# Side-chain chemistry at the interface of a minibinder and a CopG domain protein

An extended, largely hydrophobic helical surface poses a particular chemical problem: a binder must cover a long strip of nonpolar side chains while accommodating the charged groups along its edges. The target here, a ribbon-helix-helix CopG domain-containing protein from Cyanophyceae, presents such a surface to an 88-residue minibinder of three helices. All structures and effects on binding come from computational prediction, and none from laboratory measurement.

Target sequence: MGAYNHAKTNSSITISFRISSSLENDLKSRAQEIGCSSVHSFAREIFLSGLAESDIQASITRLQEEIGIISEEILDLRHDIHFLMVKLLATFADISDDEARQTLLSSIYQDDDDDDDEAP

Starting binder sequence: GLDAFLASLGIPAAKRAAILPVLRGLLAMEQALLDELARRVHRAAQAIVEGYQAEGLPEEEMEEQVEELMEQADRRYRRRMRRWRRRQ

Predicted starting complex, target first:
Amino acid sequence: MGAYNHAKTNSSITISFRISSSLENDLKSRAQEIGCSSVHSFAREIFLSGLAESDIQASITRLQEEIGIISEEILDLRHDIHFLMVKLLATFADISDDEARQTLLSSIYQDDDDDDDEAP
Amino acid sequence: GLDAFLASLGIPAAKRAAILPVLRGLLAMEQALLDELARRVHRAAQAIVEGYQAEGLPEEEMEEQVEELMEQADRRYRRRMRRWRRRQ
């Protein structure tokens, strides 16, 4: 009895729910604009399209959250690298941490930031 | 470049020889982290494109979502850089 699997599971069901008369009139008007004779078919297309967009929006939200987490982790590691560079520079140049940080900003990162600020 | 920068701080040549490879390594690691972030953002953009195309959804909406992702990533990077600069 596994013979009625995926290909046959494409059978359809009917879903019913009530809508306001103003929404019904809006659907009828829109269906007429595109020459669709069946308001039910038109509404079904909108419903299915809305489900697809909802699924994609959920996926986009998850991707945005994932990017946010990863970018914070990467930028925190970058901060740790900067901290090590500051300590190394301050030690070998016999200057304060603040002086080392300002020197790094003005000499190394300003060149990179000026070039990259205008990139899309 | 980097050697001249260290010399301008008064670091003697012997000490510069000792720390130059370490500083170059740290700067290379920093660039690799930024490159990884860019790759992750690019993969996310491709996933959005693939999702919209697979469902046959409008290209205009697809382009808007990709642009928003890129803008959010850029804003986060710029915010972190401004915070880092203020602390220097």

Each step mutates the parent, the best binder up to that point, which is replaced only when a variant improves on it.

## The hydrophobic strip and its charged edge

Step 1. Predicted affinity after Val22→Leu and Leu27→Ala stands below that of the parent. Leu22 meets target Leu88 just as valine does, but Ala27 gives up the contact with target Met85. Binder Phe5 and Ile11 also lose target Leu89 and Phe92, respectively. Thinner hydrophobic coverage is a plausible cause, although the two mutations are not separated.

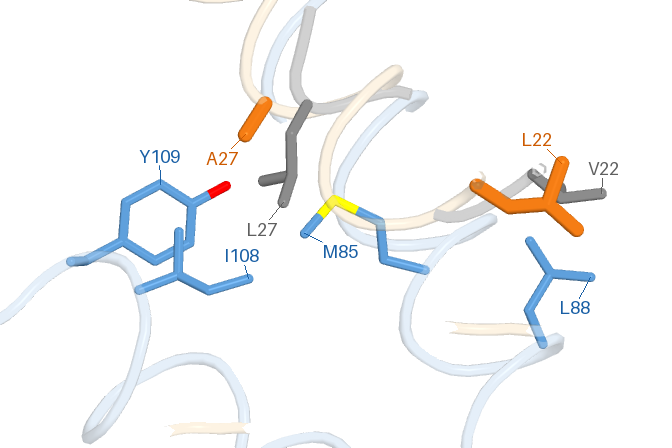
Leu27→Ala and Val22→Leu near target Met85, Leu88, Ile108 and Tyr109, with old side chains gray, new ones orange and target residues blue. Only one of the repeated predictions is pictured each time, with dashes for its possible hydrogen bonds; some don't hold up in repeat predictions, and the text doesn't count them.

Step 2. With Ile11→Thr and Leu57→Ile, predicted binding deteriorates sharply. In the parent these loop residues cover opposite ends of the site, Ile11 against target Phe92 and Ala93, and Leu57 against target Ala52 and Glu53. The variant cannot be placed reliably, so its contacts are unknown. Threonine adds polarity and isoleucine moves a branch toward the backbone, and either could be responsible.

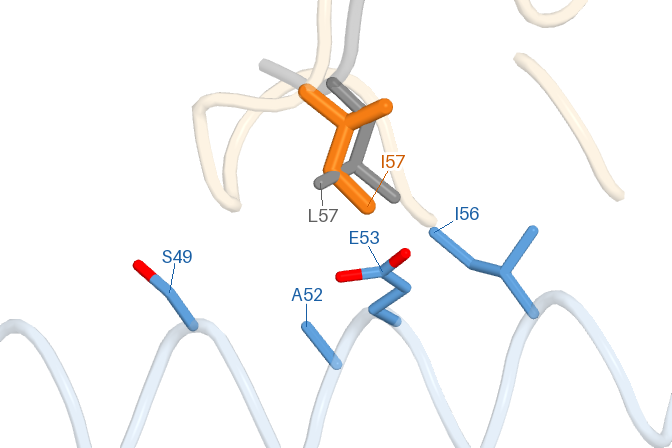
Leu57→Ile near target Ser49, Ala52, Glu53 and Ile56.

Step 3. The Glu30→Tyr variant is predicted to bind less avidly than the parent. Glu30 forms a salt bridge with target Arg78 and a hydrogen bond with target Tyr109. Tyrosine hydrogen-bonds to Arg78 and reaches target Ile74 and Leu77, but gives up both the charge pairing and Tyr109. The added nonpolar contact apparently does not repay these losses.

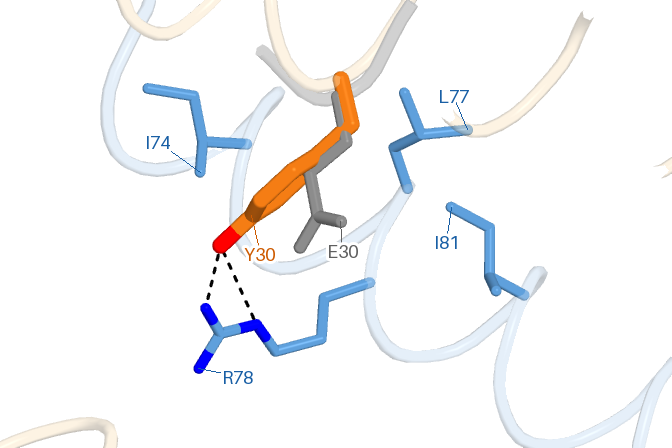
Glu30→Tyr near target Ile74, Leu77, Arg78 and Ile81, with the old binder laid onto the new pose.

Step 4. Modelled affinity after Leu9→Lys and Leu26→Val falls below the parent's. Leu9 normally rests against target Leu89 and Thr103, and Leu26 against target Ile81, Leu84 and Met85. No dependable arrangement emerges for the variant. A charge in the first patch or a shorter, less helix-friendly side chain in the second could account for the decline.

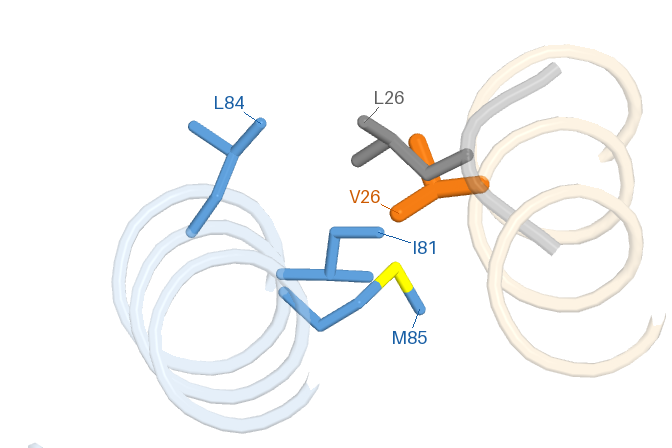
Leu26→Val near target Ile81, Leu84 and Met85.

## Along the target's long helix

Step 5. With Leu37→Ile and Tyr52→Asn, predicted binding deteriorates. The parent uses Leu37 to cover target Ser71 and Ile74, and Tyr52 to cover target Ile56. The variant's placement is too uncertain to read. Asparagine offers little surface to an isoleucine, though the altered branching at binder position 37 may matter as well.

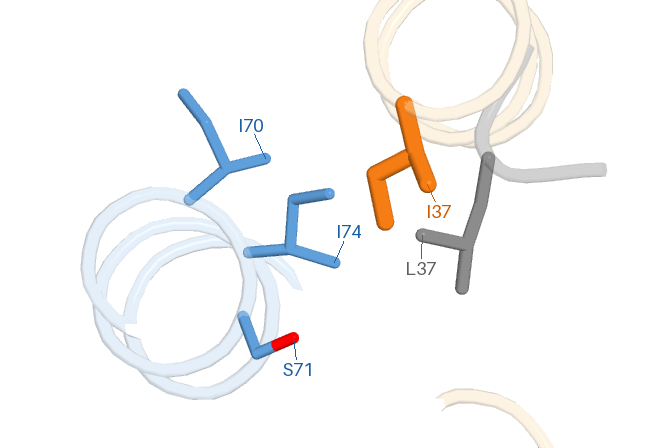
Leu37→Ile near target Ile70, Ser71 and Ile74.

Step 6. The variant carrying Tyr52→Leu and Leu69→Lys is expected to bind less avidly than the parent. Leu52 still touches target Ile56, while Lys69 has no persistent partner in place of leucine's glancing contact with target Gln64. Binder Glu55 and Trp84 lose target Ala52 and Tyr109, respectively. The local changes are small and do not clearly explain the result.

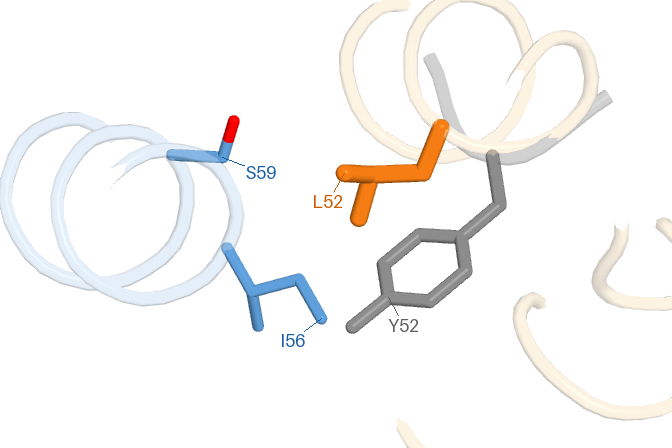
Tyr52→Leu near target Ile56 and Ser59, with the old binder laid onto the new pose.

Step 7. Predicted affinity after Glu61→Asp stands about level with that of the parent, which is retained. Both acids lie close to target Glu53, so shortening the side chain presumably leaves the like-charge repulsion in place.

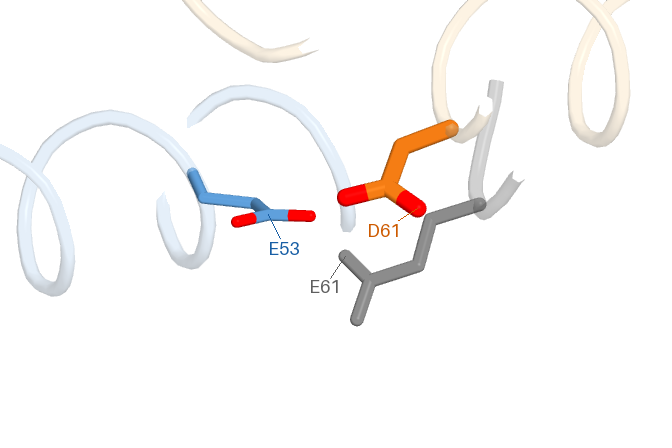
Glu61→Asp near target Glu53.

Step 8. With Ile19→Ala and Leu37→Phe, predicted binding improves, and this variant becomes the parent. Ala19 keeps isoleucine's contacts with target Leu88 and Phe92 despite its size. Phe37 retains target Ser71 and Ile74 and extends to Ile67. A broad ring spanning successive helical turns is an attractive explanation, but neither mutation is tested alone.

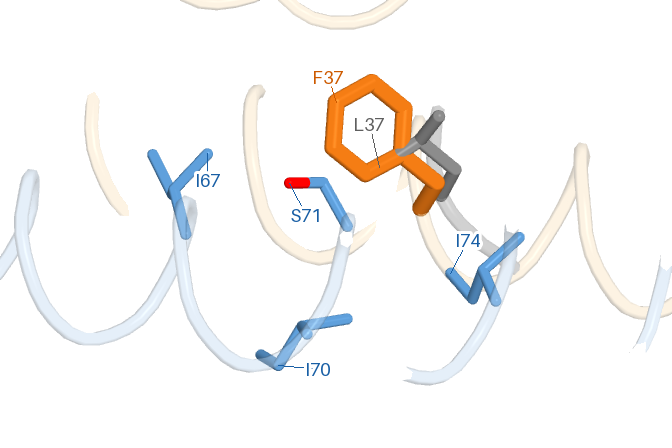
Leu37→Phe near target Ile67, Ile70, Ser71 and Ile74.

## The central arginine and the flanking surfaces

Step 9. The Glu30→Tyr variant of this new parent is predicted to bind less avidly than the parent itself. Tyrosine again trades the salt bridge to target Arg78 and the hydrogen bond to target Tyr109 for nonpolar contacts and a hydrogen bond to Arg78. The binder also shifts, and its Phe5 moves from target Leu89 and Thr103 to Met85 and Leu104. The lost charge pair may help to hold the helices in register.

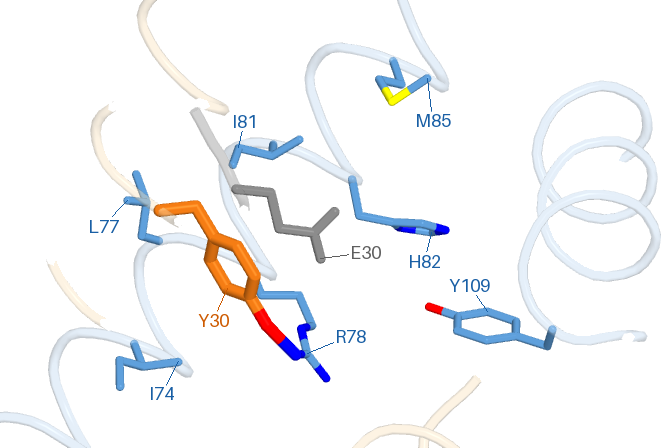
Glu30→Tyr near target Ile74, Leu77, Arg78, Ile81 and Tyr109.

Step 10. Computed affinity after Phe5→Leu and Tyr52→Leu stands below the parent's. Leu5 keeps target Thr103 and Ser107 but lacks the ring's contacts with Leu89 and Ile108. Leu52 touches target Asp55, Ile56 and Ser59, while binder Phe37 and Ile48 lose target Ile67 and Ile60, respectively. Removing an aromatic ring at each end seems to loosen the fit, with the share of each unknown.

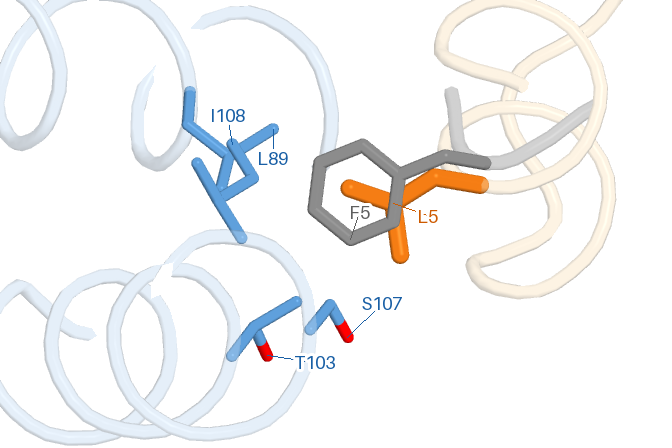
Phe5→Leu near target Leu89, Thr103, Ser107 and Ile108.

Step 11. With Glu30→Met and Ala47→Val, predicted binding deteriorates. Val47 firms up a marginal contact with target Leu63. Met30 lies against target Ile74, Leu77 and Arg78 but cannot form glutamate's salt bridge or replace its hydrogen bond to target Tyr109. The binder shifts, displacing its Phe5 as in step 9, which again suggests a cost to leaving Arg78 without that acidic partner.

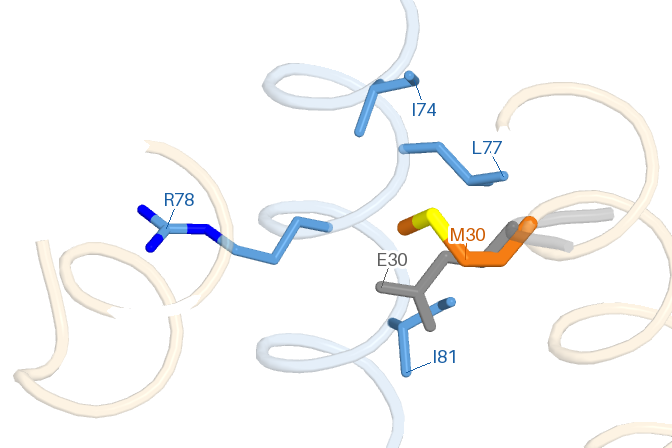
Glu30→Met near target Ile74, Leu77, Arg78 and Ile81, with the old binder laid onto the new pose.

Step 12. The Leu69→Phe variant is predicted to bind more avidly than the parent and replaces it. In the third binder helix, Leu69 touches target Ile67, whereas Phe69 lies against target Leu63 and Gln64, with a backbone hydrogen bond to the latter. Binder Ile48 also gains Leu63. The gain belongs to this single mutation and probably reflects fuller coverage of that leucine.

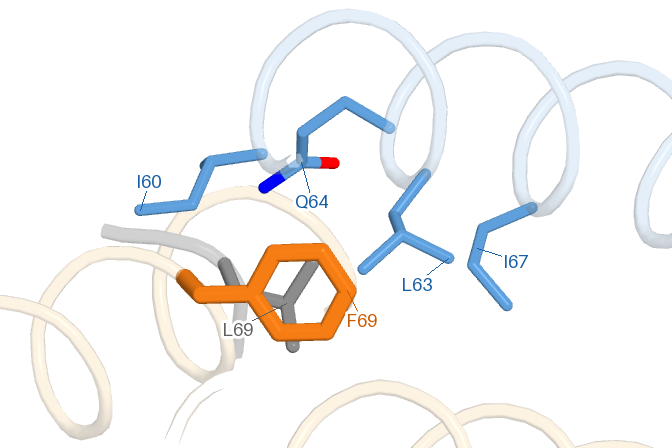
Leu69→Phe near target Ile60, Leu63, Gln64 and Ile67.

Step 13. Predicted affinity after Glu30→Tyr and Leu34→Asp stands above that of the parent, and both mutations are carried forward. Asp34 turns leucine's nonpolar contact with target Arg78 into a salt bridge, taking over the role of Glu30. Tyr30 now lies among target Arg78, Ile81, Tyr109 and Asp111 and hydrogen-bonds to Asp111.

Tyrosine alone lowers predicted affinity in steps 3 and 9, so relocating the acid by one helical turn appears to free position 30 for a ring. Asp34 is not tested alone, however, and this parent also differs in carrying Phe69.

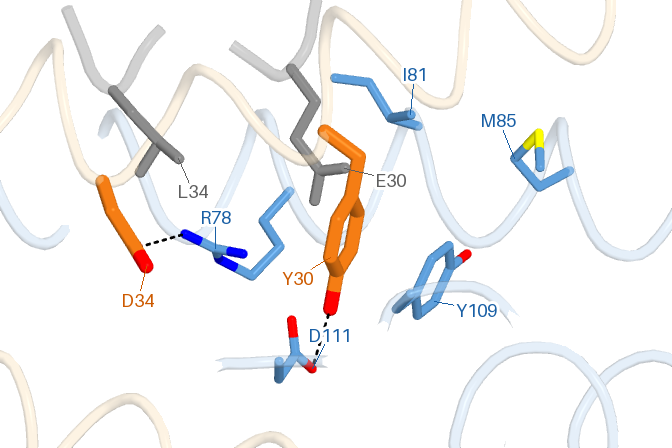
Glu30→Tyr and Leu34→Asp near target Arg78, Ile81, Met85, Tyr109 and Asp111.

## Contacts of the first and second binder helices

Step 14. With Leu2→Met, predicted binding persists essentially unchanged, and the parent is kept. Both side chains touch target Ile108, which seems to accept either of these similarly sized nonpolar groups.

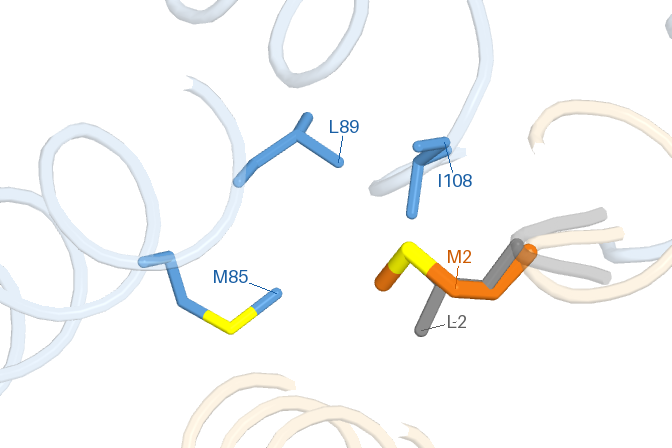
Leu2→Met near target Met85, Leu89 and Ile108.

Step 15. The Arg40→Asn variant is expected to bind about as well as the parent and is not adopted. Asparagine preserves arginine's contact with target Ile70, while contacts around the first binder helix rearrange. A positive charge appears unnecessary at this position.

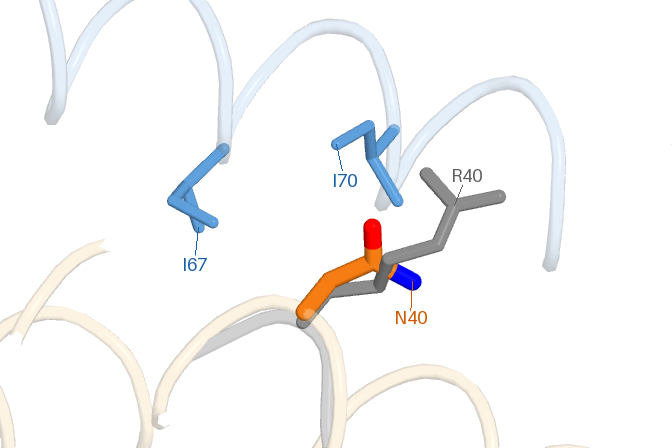
Arg40→Asn near target Ile67 and Ile70.

Step 16. Modelled affinity after Arg40→Lys and Ile48→Phe stands about level with the parent's, so neither is kept. Lys40 retains target Ile70 and adds a salt bridge to target Glu73. Phe48 adds target Ser59 to the existing contacts with Ile60 and Leu63. Losses elsewhere, including binder Ala44 against target Ile67, may offset these additions, and an exposed salt bridge often contributes little.

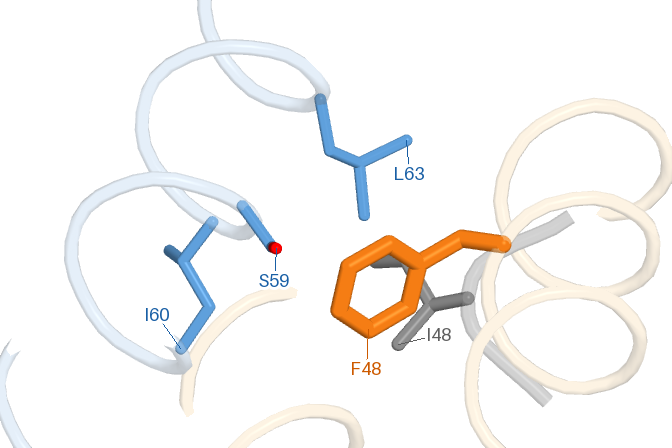
Ile48→Phe near target Ser59, Ile60 and Leu63, with the old binder laid onto the new pose.

Step 17. With Leu6→Val and Tyr52→Trp, predicted binding holds roughly steady, and the parent stays. Val6 touches target Phe92 where leucine touches Ala93. Trp52 keeps target Ile56, reaches Ser59 and Ile60, and hydrogen-bonds to Ser59 in place of Glu53. Set beside the asparagine and leucine variants, this hints at a preference for an aromatic residue, although position 52 is never mutated alone.

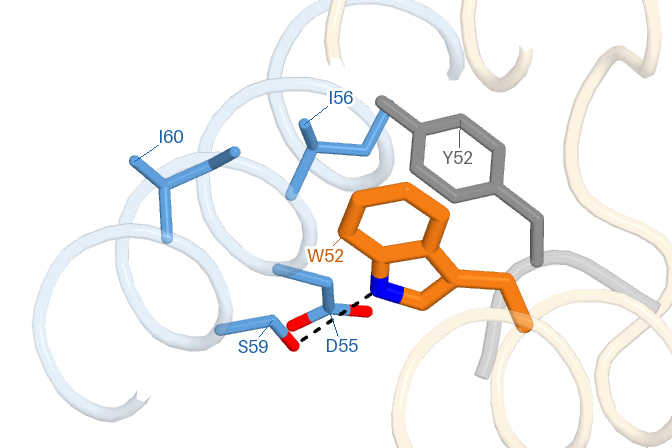
Tyr52→Trp near target Asp55, Ile56, Ser59 and Ile60, with the old binder laid onto the new pose.

Step 18. The variant carrying Leu23→Ala and Ile48→Val is predicted to bind about as well as the parent and does not replace it. Leu23 covers target Leu88, Leu89 and Phe92, whereas alanine only grazes Met85 and Leu88. Val48 keeps target Leu63 but loses Ile60. Binder Phe5 and Leu9 find new partners, but the contacts do not fully explain why so much trimming is tolerated.

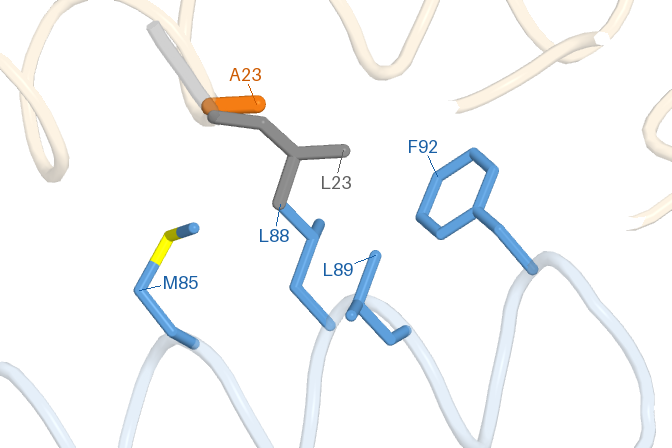
Leu23→Ala near target Met85, Leu88, Leu89 and Phe92.

## The complex and the preferences of the site

The best design is that of step 13, which combines Ile19→Ala, Glu30→Tyr, Leu34→Asp, Leu37→Phe and Leu69→Phe. Its interface is modelled with confidence, and it is predicted to bind far better than the starting design.

Final binder sequence: GLDAFLASLGIPAAKRAAALPVLRGLLAMYQALDDEFARRVHRAAQAIVEGYQAEGLPEEEMEEQVEEFMEQADRRYRRRMRRWRRRQ

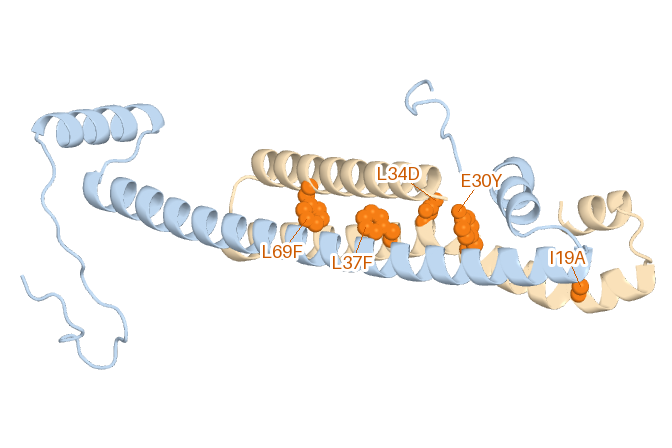
The whole final complex, with the target pale blue, the binder pale orange and side chains that differ from the start as orange spheres.

The predictions favor continuous nonpolar coverage of the target helix. Binder Phe69 covers target Leu63 and gives the only gain traced to a single mutation. Phe37 spans target Ile67 to Ile74, Leu26 covers target Ile81, Leu84 and Met85, and aromatic residues at binder positions 5 and 52 appear to suit the two ends. Binder Arg80, Trp84 and Arg85 add polar and nonpolar contacts but remain untested.

At the center, the predictions favor an acid paired with target Arg78, supplied from binder position 30 or 34. With Asp34 present, Tyr30 can lie against target Ile81 and Tyr109 and hydrogen-bond to Asp111. Binder positions 2, 23, 40 and 48 appear more permissive, and added contacts at 40 and 48 bring no predicted gain.

The clearest change to avoid is removing the acid at binder position 30 without supplying another nearby. On the weaker evidence of paired mutations, the predictions also disfavor polar or charged residues at binder positions 9, 11 and 69, smaller side chains at 5, 26, 27 and 52, and isoleucine at 37 or 57.